# Shaping a nanobody against a pilus assembly protein

An aspartate on a loop, ringed by nanobody side chains, is the most distinctive residue of this binding site. It belongs to the target, a pilus assembly protein N-terminal domain-containing protein from Rhodobacterales.

Target sequence: MRYIAHIGLSLCLSLPVGADQVQDNLMIPIIESEGSLVQLEHAASTVFVADPNIASLQVVSNKTVFVLAHMVGKTTLYALDENDDIILQKEIVVHKSLQHLQQQLREQSGS

Starting nanobody (VHH): DVQLQASGGGSVQAGGSLRLSCVASQNIIDKYSMGWYRQVPGSQRERVALILASYIAYAGSVEGRFTISRDNAKNSIYLQMNNLKPEDSAVYYCRASRNRSYWGQGTQVTVSS

A model of the two together, with the target as the first chain:
């Protein structure tokens, strides 16, 4: 069979520009107990997470923070500059890697 | 196009209390960095208190004496000022900020010894 299907029609082109999910929100997905580095376009004076039970952070530099996911849920990462203006507001989404576990269980159950 | 209206200033003796109010023209209190700043003539404005989402910060000189709060239903923030000292005398301004700042008119607080 040909590999025509993997050309995928690039239906990624079907990602609608201007869809409601593209409006203003960028999110940072993180697997529970893992972390992500977040780069800022401008230097931050203050960074925090709205719900520290869901995620915490460590400041690496004035333009880089490390976000550590603790608990499944959603919260918000904020960064303020020296004038207390918001320079970053992104949603953090913490989830479990259930696909990996389901895949491993399926493979191991080889019937 | 955000308009802020501050009120609640006045004169009080040292040890007294005042409560400042700031009403926003739009429903922004939970979406903007909101704060109180004060200025003594000849000096720069200094931050007194800031609130954004769950984050609250105070200037060290007022911590434990002042409390910032908000009421989203009334589009308002407040500054409860207790145990006022003469050095707290200033013009107090409320501020709303996201990408740019919007300032209320000042309200004078005068604390006599």
């Amino acid at each position: 069979m040909r590999y025509i299907a993997h050309i995928g029609l690039s239906l990624c082109l079907s990602l609608p520009v201007g869809a409601d999910q593209v409006q203003d929100n960028l999110m940072i997905p993180i697997i529970e107990s893992e972390g992500s580095l977040v780069q800022l376009e401008h230097a931050a004076s203050t960074v925090f997470v709205a719900d520290p039970n869901i995620a915490s952070l460590q400041v690496v530099s004035n333009k880089t923070v490390f976000v550590l996911a603790h608990m499944v849920g959603k919260t918000t990462l904020y960064a303020l500059d020296e004038n207390d203006d918001i320079i970053l507001q992104k949603e953090i989404v913490v989830h479990k890697s259930l696909q990996h576990l389901q895949q491993q269980l399926r493979e191991q159950s080889g019937s | 196009d955000v308009q802020l209206q501050a009120s609640g200033g006045g004169s009080v003796q040292a040890g007294g209390s005042l409560r400042l109010s700031c009403v926003a023209s739009q429903n922004i209190i939970d979406k903007y960095s909101m704060g109180w700043y004060r200025q003594v003539p000849g000096s720069q404005r200094e931050r007194v208190a800031l609130i954004l989402a769950s984050y609250i910060a105070y200037a060290g000189s007022v911590e434990g004496r002042f409390t910032i709060s908000r009421d989203n239903a009334k589009n308002s923030i407040y500054l409860q000022m207790n145990n006022l000292k003469p050095e707290d005398s200033a013009v107090y301004y409320c501020r709303a900020s996201r990408n740019r700042s919007y300032w209320g008119q000042g309200t004078q607080v005068t604390v006599s010894s």

Numbering runs sequentially along each chain and follows no antibody scheme. The aspartate, target D84, initially meets the binder's S33 in CDR1, L50 in CDR2, and framework residues Y37 and R47. Nearby, binder L52 rests against target F48, Y78, L80 and I86.

Structures and binding changes alike come from a model's predictions and scoring, not from measurement. Each candidate mutates the working design, meaning the best nanobody so far.

## 1. What does S to R at position 97 do?

It is predicted to bind worse and is dropped. Binder S97, in CDR3, hydrogen-bonds to target D85. Arginine might seem a natural partner for that acid, but the model cannot place the mutant reliably. Its long side chain may fit poorly here.

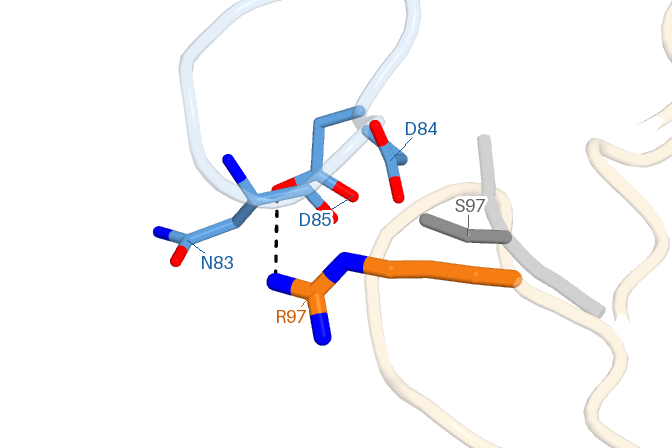
S to R at position 97, with the old side chain gray, the new one orange, and target N83, D84 and D85 blue. Only one of the repeated predictions is pictured each time, with dashes for its possible hydrogen bonds; a bond that most other predictions lack is treated as absent in the text.

## 2. How does Y to S at position 55 fare?

The predicted loss is large, so tyrosine stays. Binder Y55, in CDR2, lies against target T46 and F48, and with serine no dependable complex emerges. Serine is probably too small and polar to cover that surface.

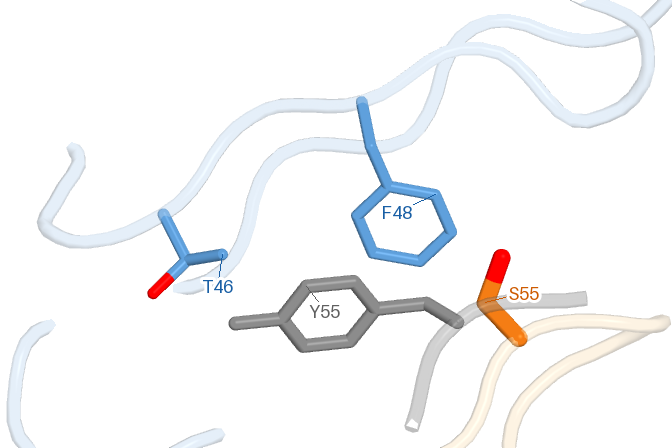
Y to S at position 55, beside target T46 and F48.

## 3. What about Y to F at position 55?

This mutation is predicted to be tolerated, with no real change, and is not adopted. Phenylalanine touches target T46 and F48 as tyrosine does, suggesting that the ring matters and the hydroxyl adds little.

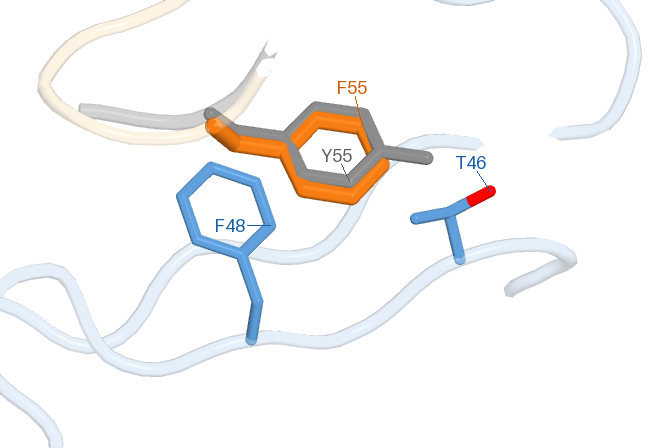
Y to F at position 55, beside target T46 and F48.

## 4. What follows from A to I at position 53, S to A at 54 and R to L at 98?

Together they are expected to hurt, and none is kept. In the working design, A53 touches target Y78, S54 hydrogen-bonds to the backbone of target A50, and R98 pairs backbone to backbone with target I86. Alanine lacks serine's hydroxyl, a possible cost, but the candidate's placement is uncertain and no mutation is isolated.

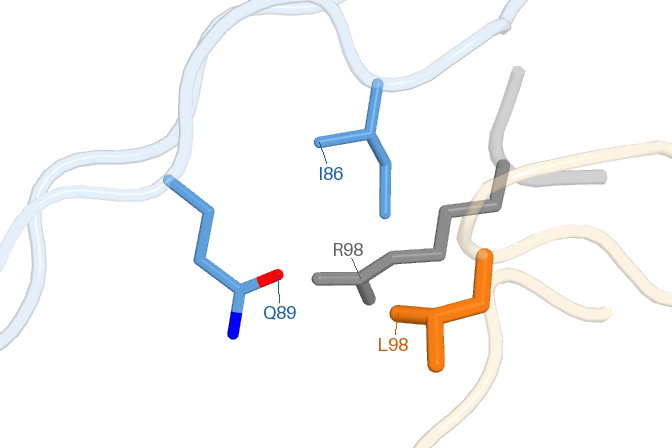
R to L at position 98, near target I86 and Q89.

## 5. How do A to I at position 53, Y to Q at 55 and R to Y at 98 combine?

The candidate is far inferior by the score and is discarded. The original residues meet target Y78, T46, F48 and I86, while their replacements cannot be located with confidence. Losing the ring at binder position 55 is a plausible cause, though the other mutations may contribute.

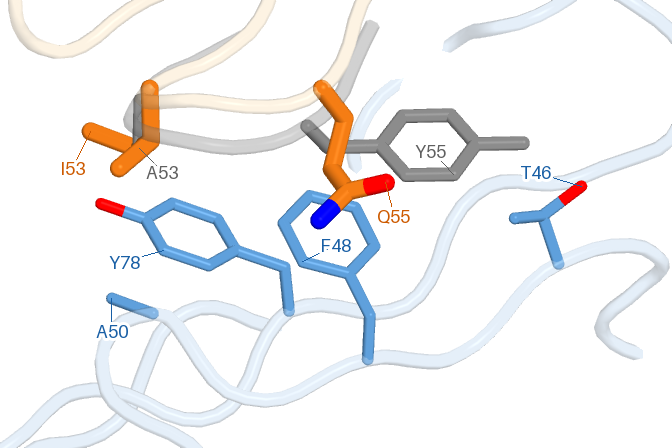
Y to Q at position 55 and A to I at 53, with target T46, F48, A50 and Y78.

## 6. What happens with Y to D at position 55?

It is predicted to be severely damaging, and the working design stands. The model finds no convincing arrangement to replace tyrosine's contacts with target T46 and F48. A short, charged side chain is costly to remove from water and likely suits this largely nonpolar patch poorly.

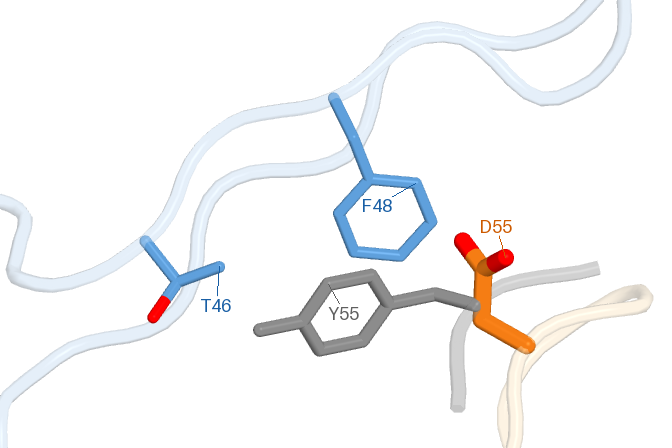
Y to D at position 55, next to target T46 and F48.

## 7. What comes of S to L at position 33, S to Y at 54 and S to R at 97?

The result is a predicted loss, so the serines remain. They hydrogen-bond to the target at the D84 backbone, the A50 backbone and D85, respectively. Bulkier residues could disrupt those bonds, but the new geometry is unresolved. Arginine at 97 is already unfavorable alone, so little can be concluded about the other two.

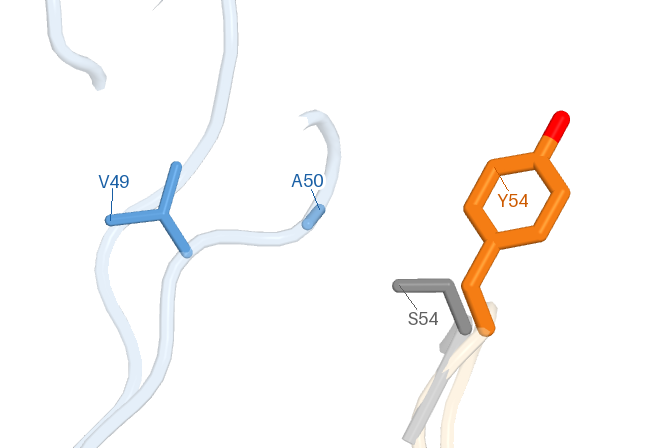
S to Y at position 54, with the variant overlaid on the earlier pose near target V49 and A50.

## 8. Where do L to T at position 50, A to V at 53 and Y to I at 55 lead?

This candidate is predicted to bind far worse and is set aside. The mutations affect contacts with target D84, Y78, T46 and F48, and no trustworthy complex results. If binder position 55 is responsible, hydrophobicity alone cannot replace a flat ring.

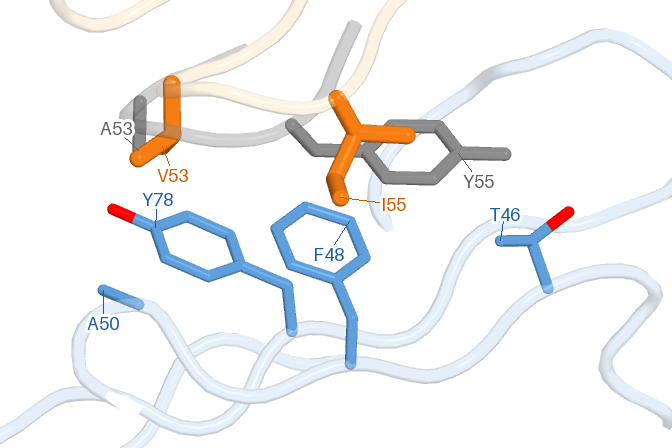
A to V at position 53 and Y to I at 55, with target T46, F48, A50 and Y78.

## 9. What about L to V at position 50, A to S at 53 and S to T at 54?

They bring a predicted gain, and all three enter the working design. Binder V50 still touches target D84, S53 still meets target Y78, and T54 keeps the hydrogen bond to the backbone of target A50. The unchanged binder Y55 now also reaches target L80. CDR2 may be settling more snugly, though no single mutation can take the credit.

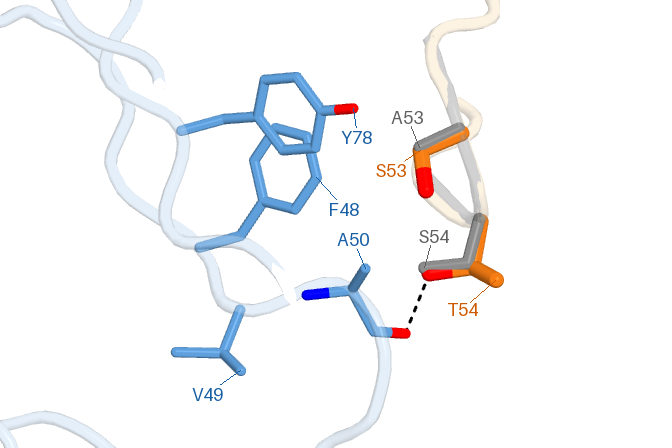
S to T at position 54 and A to S at 53, with the old binder overlaid on the new pose by target F48, V49, A50 and Y78.

## 10. How does S to Y at position 97 fare?

Tyrosine is inferior by the score and is not retained. It replaces the serine that bonds to target D85, and the binding mode becomes uncertain. A broad, rigid ring may be hard to fit against this loop.

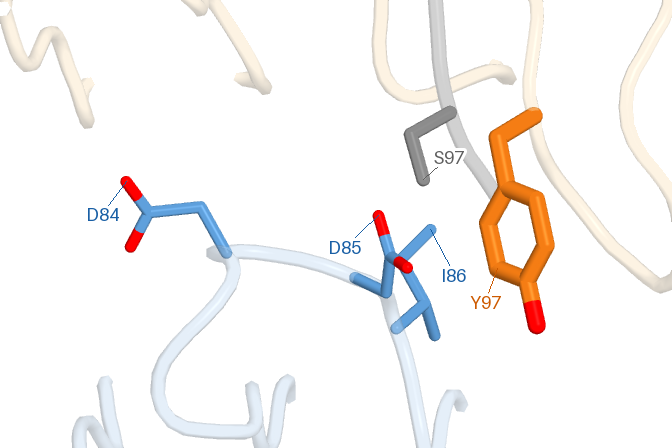
S to Y at position 97, near target D84, D85 and I86.

## 11. What does R to Y at position 98 do?

Predicted binding is about the same, and arginine stays. In the working design, R98 makes a backbone hydrogen bond with target I86 and also bonds to target Q89. Tyrosine instead leans against I86, apparently an even trade of polar contacts for nonpolar ones.

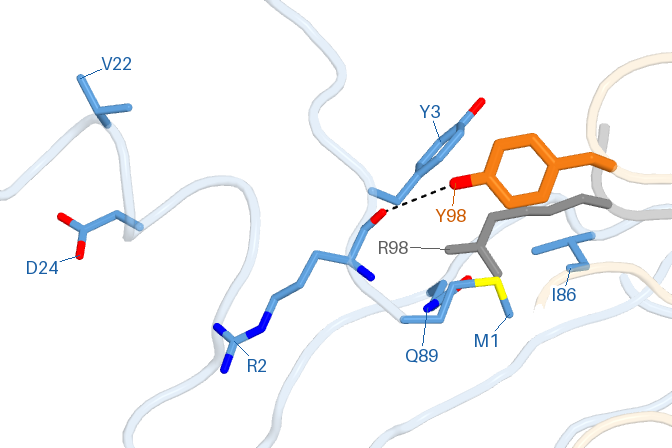
R to Y at position 98, with target I86 and Q89 among the residues drawn.

## 12. How do V to N at position 50, S to D at 53 and N to H at 99 combine?

The set is predicted to be tolerated, without a gain, and is not carried forward. Binder N50 still touches target D84, and D53 adds a hydrogen bond to its contact with target Y78. Binder N99 only grazes target D20 and Q21, while H99 has no consistent partner. The added bond may merely repay the cost of taking polar groups out of water.

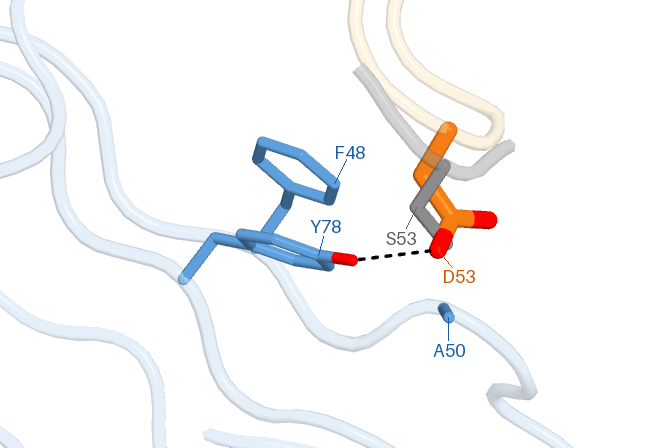
S to D at position 53, beside target F48, A50 and Y78.

## 13. What follows from S to P at position 33, N to R at 99 and Y to P at 102?

A large predicted loss rules this candidate out. Binder S33 bonds to the backbone of target D84, whereas N99 and Y102 have little or no target contact. The mutant has no reliable placement. Proline restricts the backbone and cannot donate a hydrogen bond, so either proline could distort a binding loop.

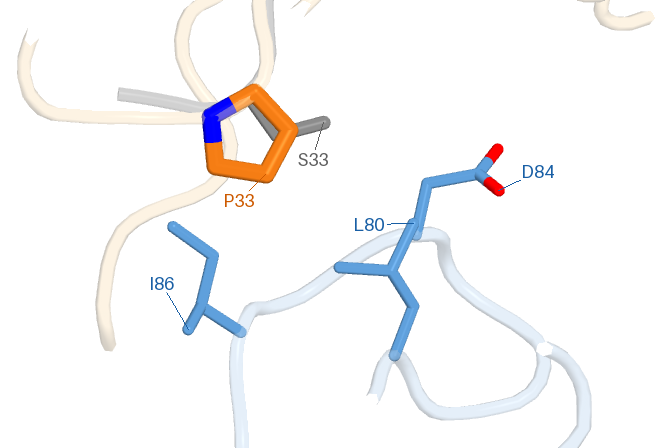
S to P at position 33, with the variant superimposed on the earlier pose near target L80, D84 and I86.

## 14. What comes of S to E at position 33, Y to N at 55 and S to F at 97?

These mutations are expected to hurt badly and are dropped. The working design uses these positions to bond to target D84 and D85 and to cover target T46, F48 and L80. With no credible new complex to inspect, an acid near D84, the missing ring at 55 and an added ring at 97 are all suspects.

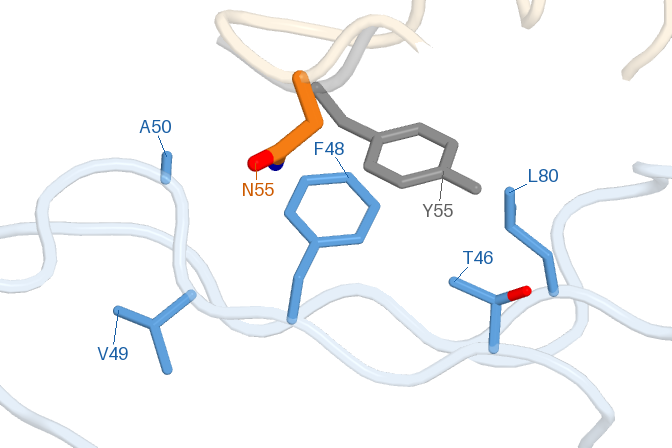
Y to N at position 55, with the variant overlaid on the earlier pose by target T46, F48 and L80.

## 15. What happens with S to L at position 97?

Leucine is predicted to be advantageous and joins the working design. It exchanges serine's hydrogen bond to target D85 for close contact with both D84 and D85. Binder N99 gains a backbone hydrogen bond to D85, while binder R95 loses its salt bridge to that residue. Leucine may fill a space that the longer arginine and broader tyrosine fit poorly.

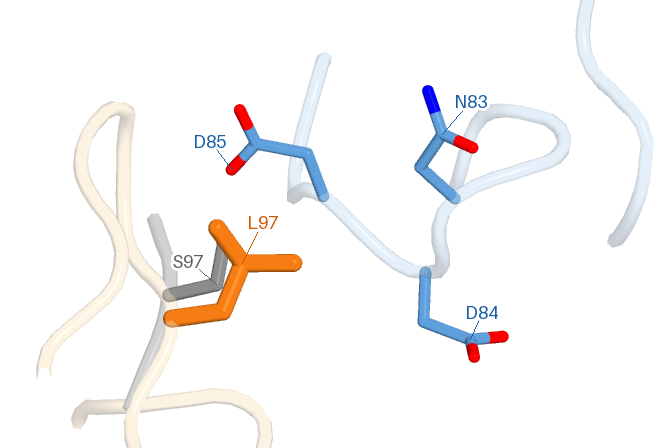
S to L at position 97, beside target N83, D84 and D85.

## 16. How does R to E at position 95 fare?

It is predicted to bind far worse, so arginine remains. Binder R95, in CDR3, hydrogen-bonds to the backbone of target N83, and the model cannot dock the glutamate version convincingly. Reversing the charge probably brings repulsion from target D84 and D85.

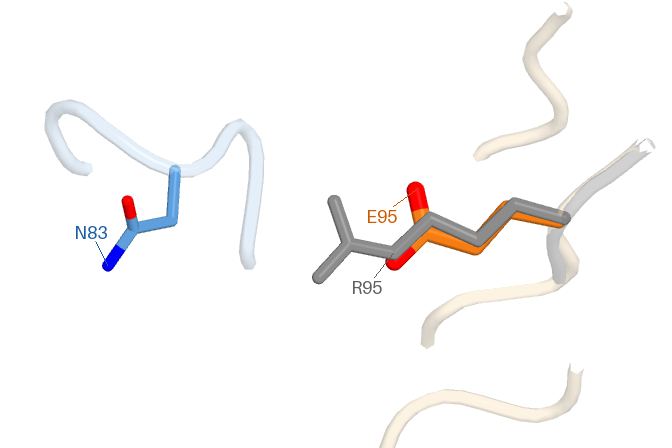
R to E at position 95, with the variant superimposed on the earlier pose near target N83.

## 17. What does S to T at position 33 do?

Threonine is superior by the score and is kept. It preserves the hydrogen bond to the backbone of target D84 and also presses against that residue, plausibly through its extra methyl group. Binder R95 loses its bond to target N83, which suggests that the damage from glutamate at 95 involves more than that bond.

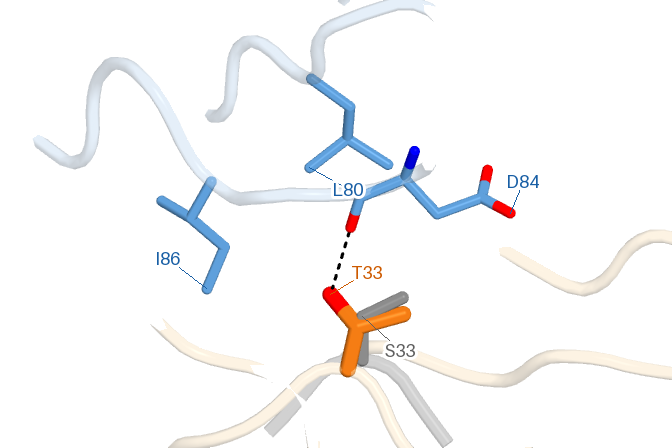
S to T at position 33, with target L80, D84 and I86.

## Which design comes out on top?

Candidate 17 is the best overall and is predicted to bind far better than the start, although its modelled interface is only moderately confident. It carries S to T at position 33, L to V at 50, A to S at 53, S to T at 54 and S to L at 97.

Final sequence: DVQLQASGGGSVQAGGSLRLSCVASQNIIDKYTMGWYRQVPGSQRERVAVILSTYIAYAGSVEGRFTISRDNAKNSIYLQMNNLKPEDSAVYYCRALRNRSYWGQGTQVTVSS

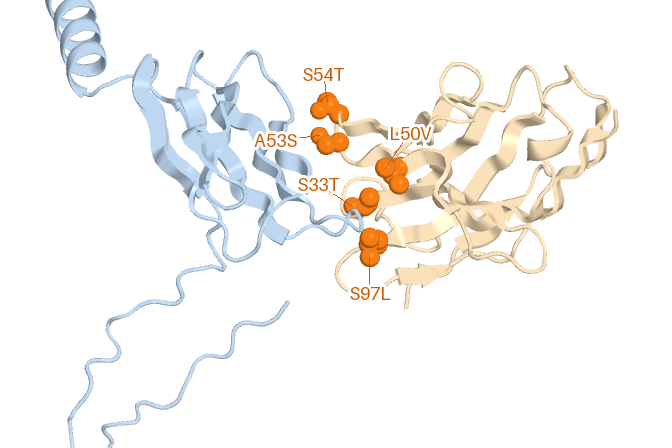
The whole final complex, with the target pale blue, the binder pale orange and the side chains that differ from the start as orange spheres.

## What does this target want from a binder?

On the target's strands, the predictions favor nonpolar cover. Binder L52, never varied here, contacts target F48, Y78, L80 and I86, while Y55 covers target T46, F48 and L80. Position 55 appears to need an aromatic ring, since phenylalanine is tolerated and every candidate without a ring there shows a large predicted loss. Compact residues at binder positions 50, 53 and 54 are favored as a set, with T54 bonding to the backbone of target A50.

At the target's acidic loop, the predictions favor close fit as well as polar bonds. Binder T33 and L97 nestle against target D84, binder R47 forms a salt bridge with it, and binder N99 bonds to target D85. Binder position 98 is more permissive, accepting arginine or tyrosine.

The predictions argue against removing the ring at binder position 55, placing glutamate at 95, or putting arginine or tyrosine at 97. Proline, glutamate and leucine at 33, and isoleucine or valine at 53, also call for caution, though they appear only alongside other mutations.